Student: The target is a YfiR family protein from Nitrospira sp.: MTVSAYAARPLELEIKASFLYHFTQFLQWPSSKLSDNTEPMRICLMAPDYFSDIFEQMIQGKTQGGHSFLTVRNPSPKNVQGCHLIFFDQGYSSQWSHIRQLLGTEAILTVGETDGFLHSGGMIQFFLEMQKFRFAINPEVIKARDLVVSSKLLRLAKIVTNPP

The starting minibinder is: DDDDDDDDDDDILLDFMELLMQFANDFRELVELIENGESKKKIEEKIKKLKRILKKMKKLIKKGGPDDFSTEVKIVAKSFPKFLKKQ

Structure prediction before any mutation:
């Protein structure tokens, strides 16, 4: 039995949760997906409960453009179209493979950390580069789904346009 | 340069995200130094760098608005000293 030397460290989980929240601040959803009245922003987490607990605590009392947040844990495939953001934890690559086909062209921000996430149509991927935690963005996929990403966030990201 | 007030808030938020990412990476390195039994000098130098990053993040709280990143800094400020005491 081999335990990964990089098992998620508690502080790194806090940082990923913080980045998920802050990504929502740099993205704009079309009004057809997120109306301007009382609808909450639905954050869907394909993740273990310990991560979802951290995220829920991180977003307490916070909003995006006046919208409250609603966390949806491990939604069934029939419910993913209602998400505004869906996150796939490292151990959820099979769920991504299944769900990505169900998202169609909906304005749903996809964030993951599995290998090949961006190559398979994901929008934002956490990854390690030379042992340093970073994130990558494919702005063409974001634009194709009617999402608008701030150019300022793109400056912090590694930009990916096409896989080799 | 057509400046807006939103640009200043976004710049502060981006600076915070960059510092938080730097903290995460240096903290990962600190854990590796300790687990590998590296010299106390190397460990102390990394701790000093992490404290410096935390101080910069605390300064950004004073610049932030109502939806600032104070929650994240409070979590780091509590967790990091507790980690150090366990070592």
């Amino acid at each position: 039995m081999t335990v990964s030397a990089y098992a998620a460290r508690p502080l790194e989980l806090e940082i990923k949760a913080s980045f998920l929240y802050h990504f929502t601040q740099f993205l704009q959803w079309p009004s057809s997906k997120l109306s301007d009245n009382t609808e909450p922003m639905r954050i869907c987490l394909m993740a273990p409960d310990y991560f979802s607990d951290i995220f829920e605590q991180m977003i307490q009392g916070k909003t995006q453009g006046g919208h409250s947040f609603l966390t949806v844990r491990n939604p069934s495939p029939k419910n993913v179209q209602g998400c505004h953001l869906i996150f796939f934890d490292q151990g959820y690559s099979s769920q991504w493979s299944h769900i990505r086909q169900l998202l169609g062209t909906e304005a749903i921000l996809t964030v993951g950390e599995t290998d090949g996430f961006l190559h398979s149509g994901g929008m934002i991927q956490f990854f390690l580069e030379m042992q340093k935690f970073r994130f990558a963005i494919n702005p063409e996929v974001i634009k194709a789904r009617d999402l608008v990403v701030s150019s300022k966030l793109l400056r912090l990201a590694k930009i990916v346009t096409n896989p080799p | 340069d057509d400046d807006d007030d939103d640009d200043d808030d976004d710049d502060i938020l981006l600076d915070f995200m960059e510092l938080l990412m730097q903290f995460a990476n240096d903290f990962r390195e600190l854990v590796e130094l300790i687990e590998n039994g590296e010299s106390k000098k190397k460990i102390e130098e990394k701790i000093k760098k992490l404290k410096r990053i935390l101080k910069k993040m605390k300064k950004l709280i004073k610049k932030g608005g109502p939806d600032d990143f104070s929650t994240e800094v409070k979590i780091v400020a509590k967790s990091f000293p507790k980690f150090l005491k366990k070592q």

Tutor: Every structure and outcome here is computed, not measured.

Student: In the binder's first helix, Leu13 rests against target His22, Gln25 and Phe26. What would you anticipate from mutating leucine 13 to threonine?

Tutor: A predicted improvement, making this the running best. Threonine keeps all three neighbours and hydrogen-bonds to Gln25, as binder Asp10 now does too. Its hydroxyl or compact, branched shape may suit this partly polar patch.

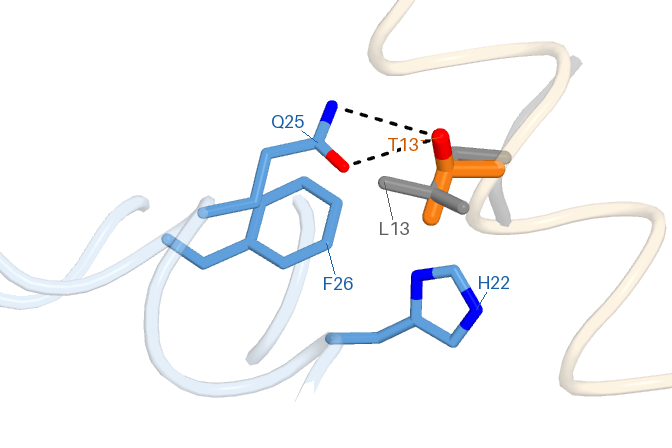
Leucine 13 to threonine beside target His22, Gln25 and Phe26, with the old side chain gray, the new orange and target residues blue. Each close-up shows one of several predicted models, with close polar atoms joined by dashes; the text counts only contacts that most of the models share.

Student: Glu72, in the binder's third helix, hydrogen-bonds to target Ser18 and His22, touches Met58 and pairs with Lys62. Is the binder improved by glutamate 72 to threonine?

Tutor: It appears not; predicted binding worsens. Threonine only grazes Ser18 and Met58, probably lacking the reach and charge for those polar bonds.

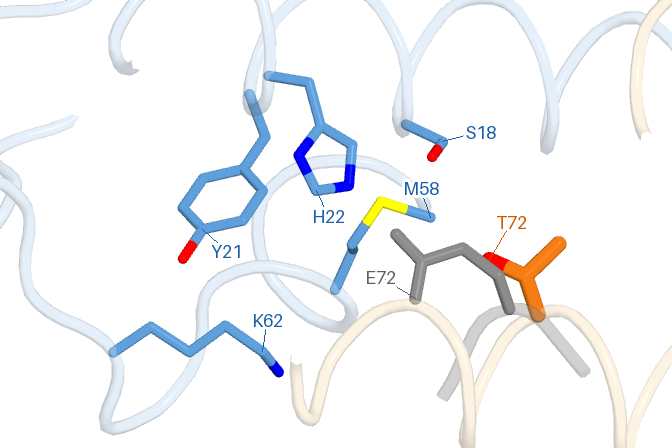
Glutamate 72 to threonine near target Ser18, His22 and Lys62.

Student: Consider phenylalanine 23 to leucine, where the ring touches target Leu11. Does it raise, lower or preserve binding?

Tutor: The prediction preserves it. Leucine also meets Leu11, so a smaller hydrophobic group seems sufficient. Phe23 stays.

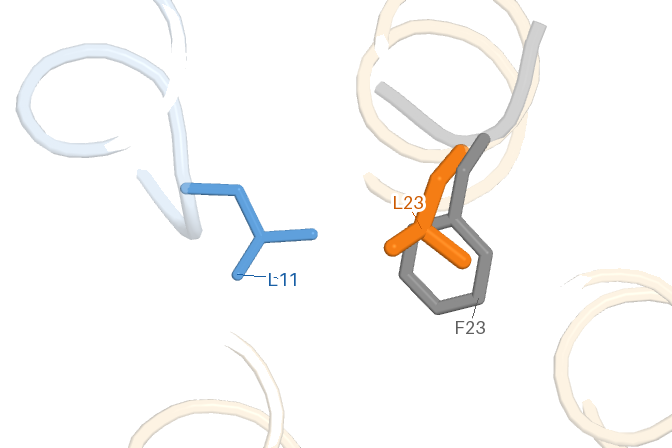
Phenylalanine 23 to leucine beside target Leu11.

Student: How would threonine 13 to asparagine, phenylalanine 69 to leucine and glutamate 72 to methionine change engagement? Thr13 bonds to target Gln25, Phe69 leans on His22, and Glu72 holds Ser18, His22 and Lys62.

Tutor: They greatly weaken predicted engagement. Asn13 loses Gln25, Leu69 hardly reaches His22, and Met72 touches Ser18 and Met58 without polar bonds. The losses around His22 may compound, but this round cannot separate them.

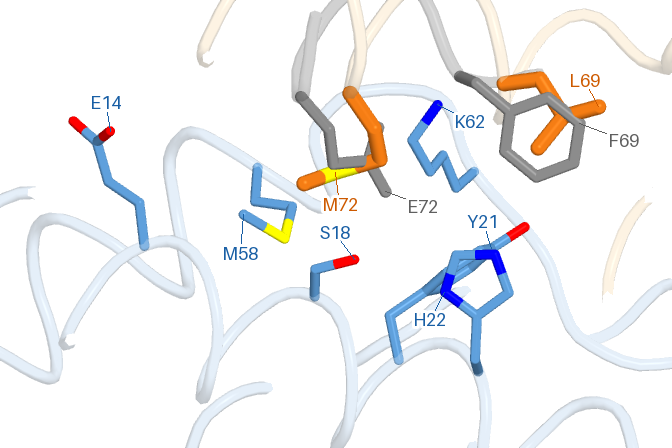
Glutamate 72 to methionine and phenylalanine 69 to leucine near target Ser18, His22 and Met58.

Student: Binder Asp10 contacts target Gln25 and Phe26, while Glu32 brushes Gln131 and Val76 brushes Leu11. True or false: aspartate 10 to asparagine, glutamate 32 to aspartate and valine 76 to arginine would boost affinity.

Tutor: False; predicted affinity stays level. Asn10 keeps both contacts and Asp32 has no steady partner. Arg76 meets Leu11 and bonds to target Arg9's backbone, but brings like charges together. The binder shifts position, and gains may offset losses.

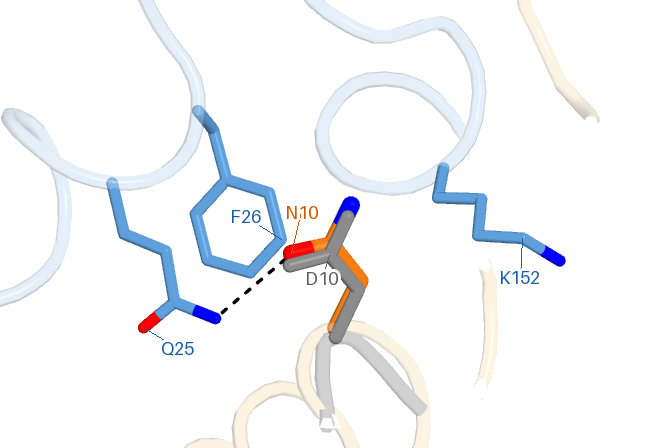
Aspartate 10 to asparagine near target Gln25 and Phe26.

Student: What would you expect from aspartate 7 to glutamate, leucine 14 to valine and methionine 17 to leucine? Asp7 pairs with target Lys152, Leu14 touches Phe26, Lys152 and Leu153, and Met17 touches Phe19, His22 and Phe23.

Tutor: Essentially no predicted change. Glu7 only skims Lys152, while Val14 and Leu17 each trade one neighbour for target Leu156, plausibly preserving the hydrophobic cover.

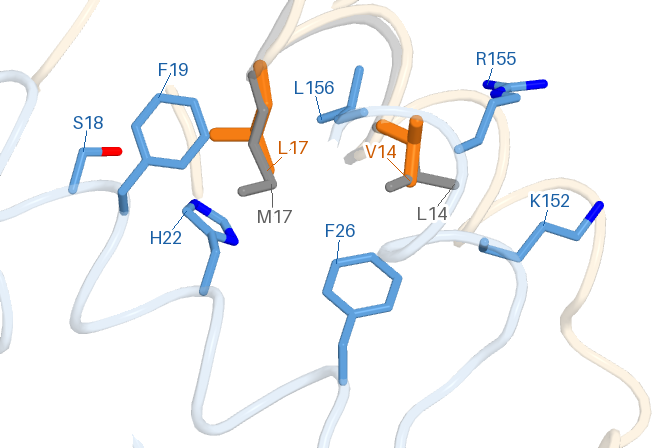
Methionine 17 to leucine and leucine 14 to valine near target Phe19, Phe26 and Leu156.

Student: Binder Arg28 pairs with target Glu12 and touches Leu128; Val76 grazes Leu11. Do arginine 28 to asparagine and valine 76 to asparagine improve the binder?

Tutor: It appears not; modelled binding worsens. Asn28 scarcely reaches Ala8 and Glu12, Asn76 has no steady contact, and the third helix loses packing against target Met58. Short polar side chains may cover too little here, though either mutation could be responsible.

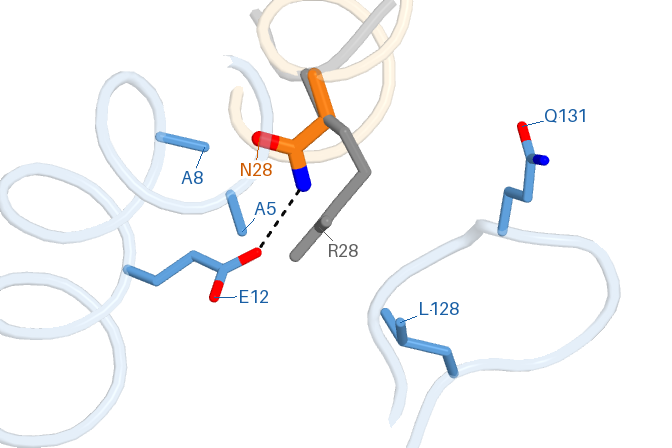
Arginine 28 to asparagine near target Ala8, Glu12 and Leu128.

Student: Consider aspartate 10 to leucine, aspartate 11 to glutamate and asparagine 25 to methionine. Asp10 bonds to target Gln25, Asp11 to Lys152 and Asn25 to Phe133's backbone. Does binding rise, fall or hold?

Tutor: It is predicted to hold. Glu11 adds a salt bridge to target Arg155, Leu10 lies against Gln25, Phe26 and Lys152, and Met25 against Gln131 and Lys132. These gains may balance the lost hydrogen bonds.

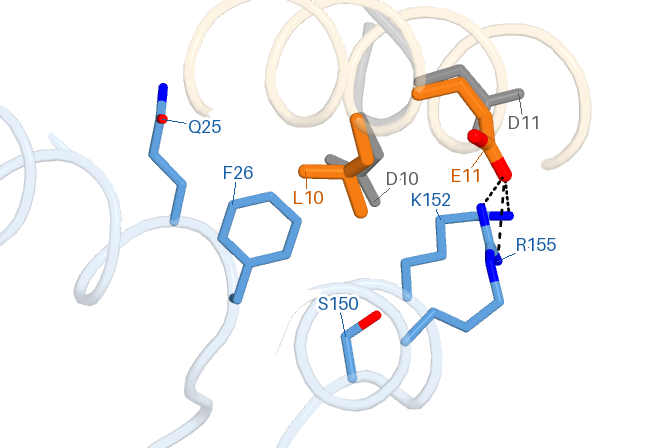
Aspartate 10 to leucine and aspartate 11 to glutamate near target Gln25, Lys152 and Arg155.

Student: How would asparagine 25 to aspartate alone change engagement? Besides its backbone bond, Asn25 nestles against target Lys132 and Phe133.

Tutor: It leaves computed engagement unchanged. Aspartate keeps that bond and pairs with target Arg134, but loses packing against Phe133, perhaps an even trade.

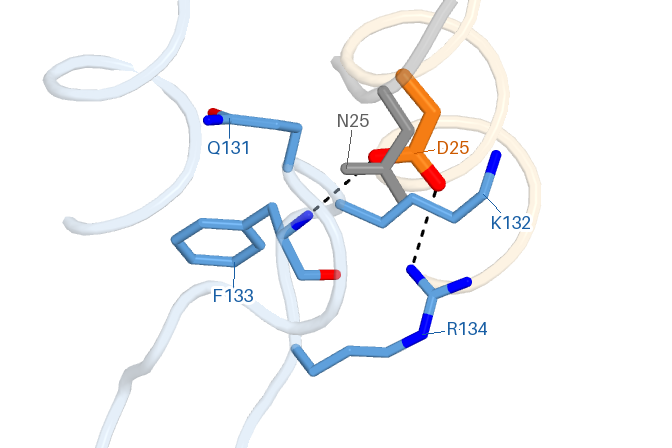
Asparagine 25 to aspartate beside target Lys132, Phe133 and Arg134.

Student: True or false: arginine 28 to tyrosine and valine 76 to methionine would boost affinity. The old residues contact target Glu12 and Leu128, and faintly Leu11, respectively.

Tutor: False; expected affinity stays level. Tyr28 covers Glu12, Leu128 and Phe133, and Met76 reaches Leu11. Extra packing may compensate for the lost salt bridge.

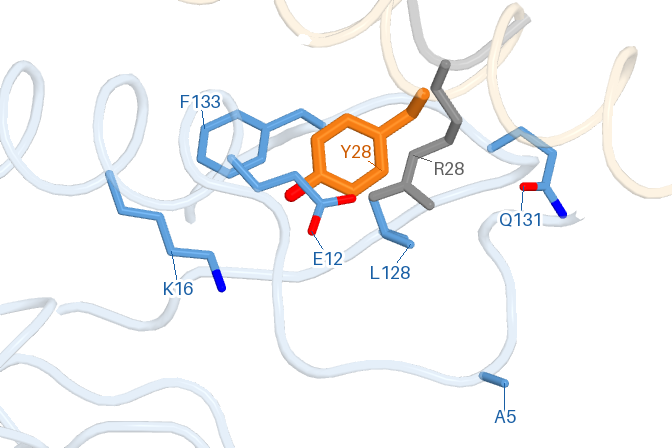
Arginine 28 to tyrosine near target Glu12, Leu128 and Phe133.

Student: What would you anticipate from valine 76 to leucine, given valine's faint contact with target Leu11?

Tutor: Essentially no change in predicted binding. Leucine meets Leu11 more fully, but that seems to add little. The running best still carries only the Thr13 mutation.

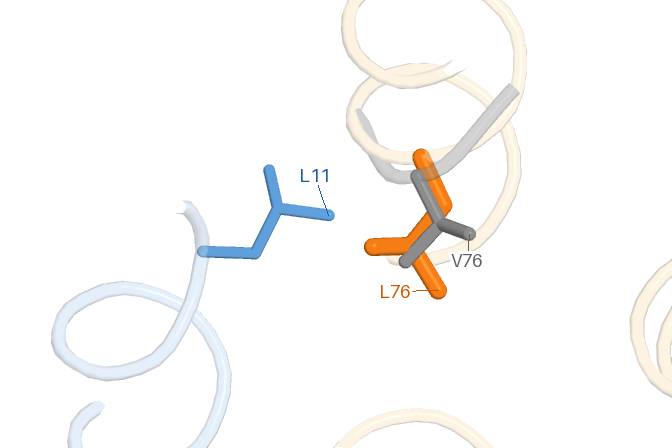
Valine 76 to leucine beside target Leu11.

Student: Is the binder improved by aspartate 3 to leucine, asparagine 25 to aspartate and valine 31 to alanine? Asp3, in a loop, has no steady partner, Asn25 contacts target Lys132 and Phe133, and Val31 touches Ala7.

Tutor: It appears so in the prediction, and all three enter the running best. Leu3 has no steady partner either, Asp25 pairs with target Arg134, Ala31 touches Ser4, and binder Arg28 gains a hydrogen bond to Gln131. Asp25 alone was neutral, so the gain probably involves the other mutations.

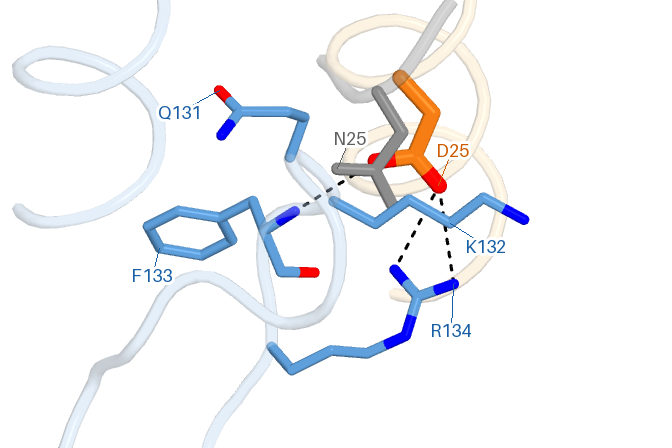
Asparagine 25 to aspartate near target Gln131, Phe133 and Arg134.

Student: Consider aspartate 10 to glutamate and threonine 13 to isoleucine, where both old residues bond to target Gln25. Do they raise, lower or preserve binding?

Tutor: They preserve modelled binding. Glu10 bonds to target Ser150 instead, and Ile13 still touches His22, Gln25 and Phe26. The Gln25 bonds look replaceable, and threonine's branched shape, which isoleucine shares, may matter.

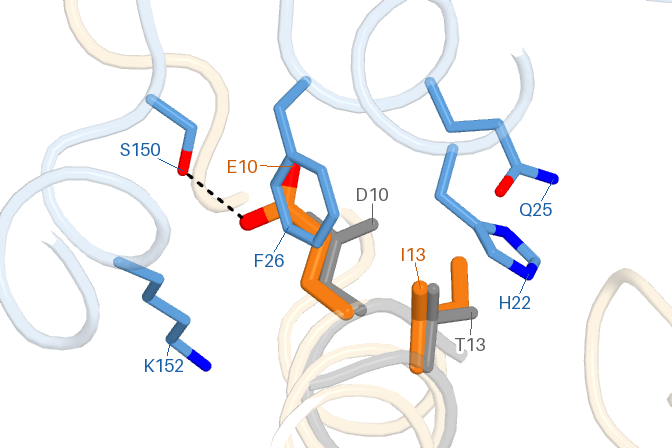
Threonine 13 to isoleucine and aspartate 10 to glutamate near target Gln25, Phe26 and Ser150.

Student: Binder Glu35 touches target Val3 and bonds to Ser4's backbone. How would glutamate 35 to histidine change engagement?

Tutor: Predicted engagement is unchanged. Histidine keeps only Val3, but binder Glu32 now bonds to Ser4, possibly compensating.

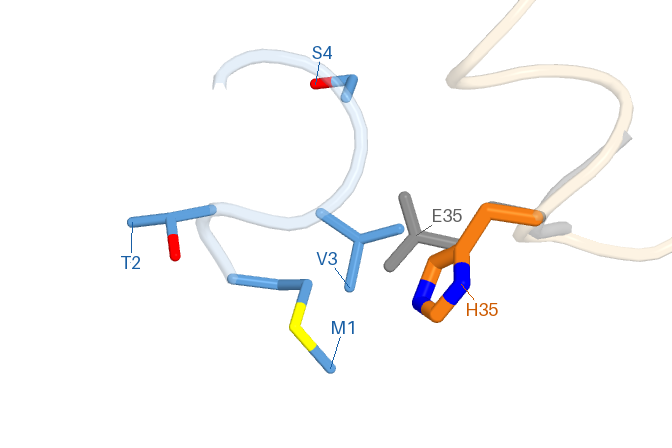
Glutamate 35 to histidine beside target Val3 and Ser4.

Student: In the third helix, Ile75 touches target Glu14 and Ser79 grazes Leu11. True or false: isoleucine 75 to phenylalanine and serine 79 to glutamate would boost affinity.

Tutor: True, predicted affinity goes up, and both join the running best. Phe75 spans target Pro10, Leu11 and Glu14, while Glu79 has no steady contact and Glu72 loses its Lys62 salt bridge. The ring's broader coverage is the likelier cause, though neither mutation appears alone.

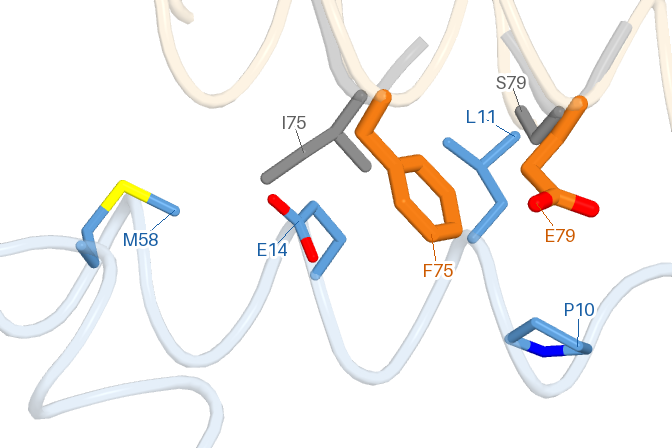
Isoleucine 75 to phenylalanine and serine 79 to glutamate near target Pro10, Leu11 and Glu14.

Student: What would you expect from aspartate 4 to threonine, glutamate 72 to threonine and valine 76 to leucine? Asp4 bonds to target Ser150 and Ser151, Glu72 to Ser18 and His22, and Val76 skims Leu11.

Tutor: A predicted decline. Leu76 meets Leu11, but both threonines lose those hydrogen bonds. Thr72 is a suspect, given its earlier result.

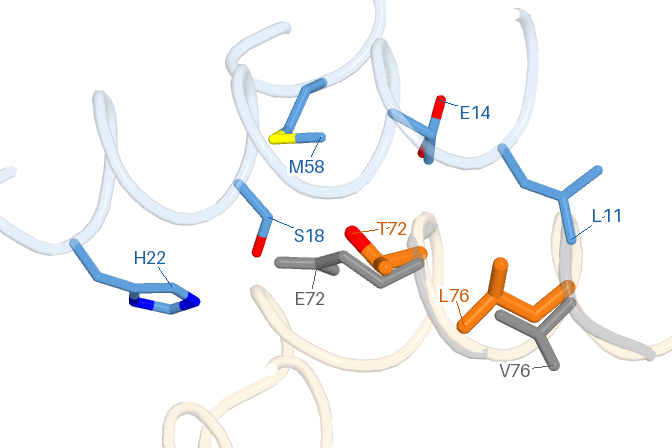
Glutamate 72 to threonine and valine 76 to leucine near target Leu11, Ser18 and His22.

Student: Is this running best improved by glutamate 72 to threonine alone? Glu72 still holds target Ser18, His22 and Met58.

Tutor: It appears not; computed binding worsens. Threonine touches only target Glu14, and binder Phe75 loses Leu11. With the Lys62 bridge already absent, glutamate's value probably lies in its reach and hydrogen bonds.

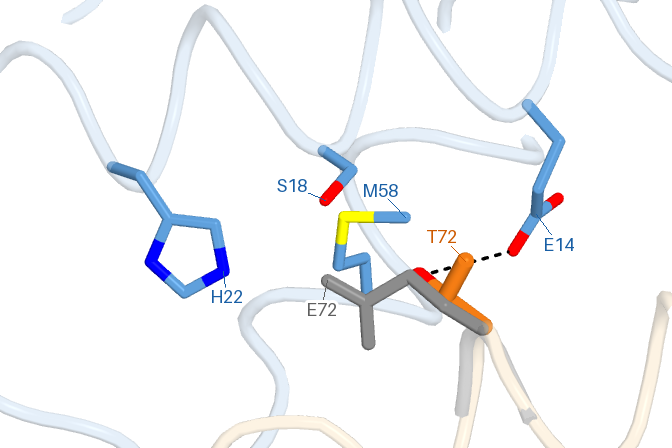
Glutamate 72 to threonine near target Glu14, Ser18 and His22.

Student: Consider aspartate 7 to glutamate, where Asp7 makes a backbone hydrogen bond with target Lys152. Does binding rise, fall or hold?

Tutor: It holds in the prediction. Glutamate just brushes Lys152, suggesting that bond is dispensable, and Asp7 stays.

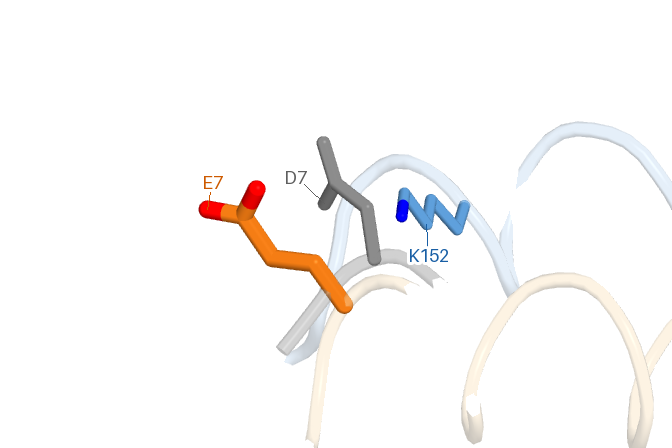
Aspartate 7 to glutamate beside target Lys152.

Student: Which design is best overall?

Tutor: The one with Leu3, Thr13, Asp25, Ala31, Phe75 and Glu79, predicted to bind far better than the start. In its confidently modelled interface, Leu3 now rests against target Gln28 and Val148 through Ser150. Its sequence is: DDLDDDDDDDDITLDFMELLMQFADDFRELAELIENGESKKKIEEKIKKLKRILKKMKKLIKKGGPDDFSTEVKFVAKEFPKFLKKQ

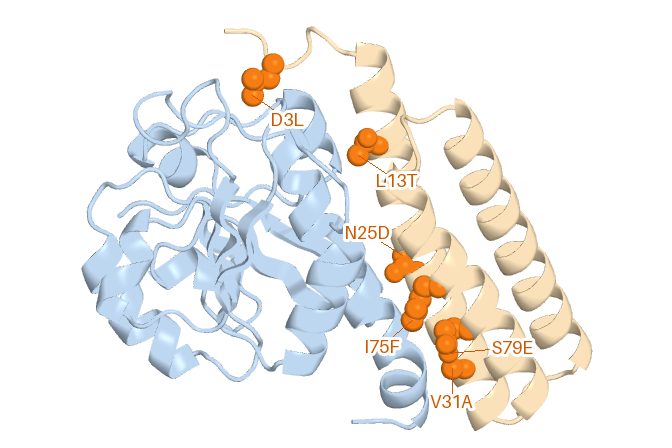
The final complex, with the target pale blue, the binder pale orange and side chains differing from the start as orange spheres.

Student: What does this target want from a binder?

Tutor: The predictions favor hydrophobic side chains at binder positions 14, 17, 20 and 21, covering target Phe19, Phe26 and Leu156. Target Leu11 is covered by position 23 and, probably usefully, an aromatic ring at 75. Position 13 suits a branched residue such as threonine, 11 an acid facing target Lys152, and 28 a large side chain reaching Glu12.

The clearest preference is Glu72, bonding to target Ser18 and His22. Avoid threonine there, and be wary of stripping several contacts around His22 or placing asparagines at both 28 and 76. Extra salt bridges or fuller packing at 76 are not predicted to help by default.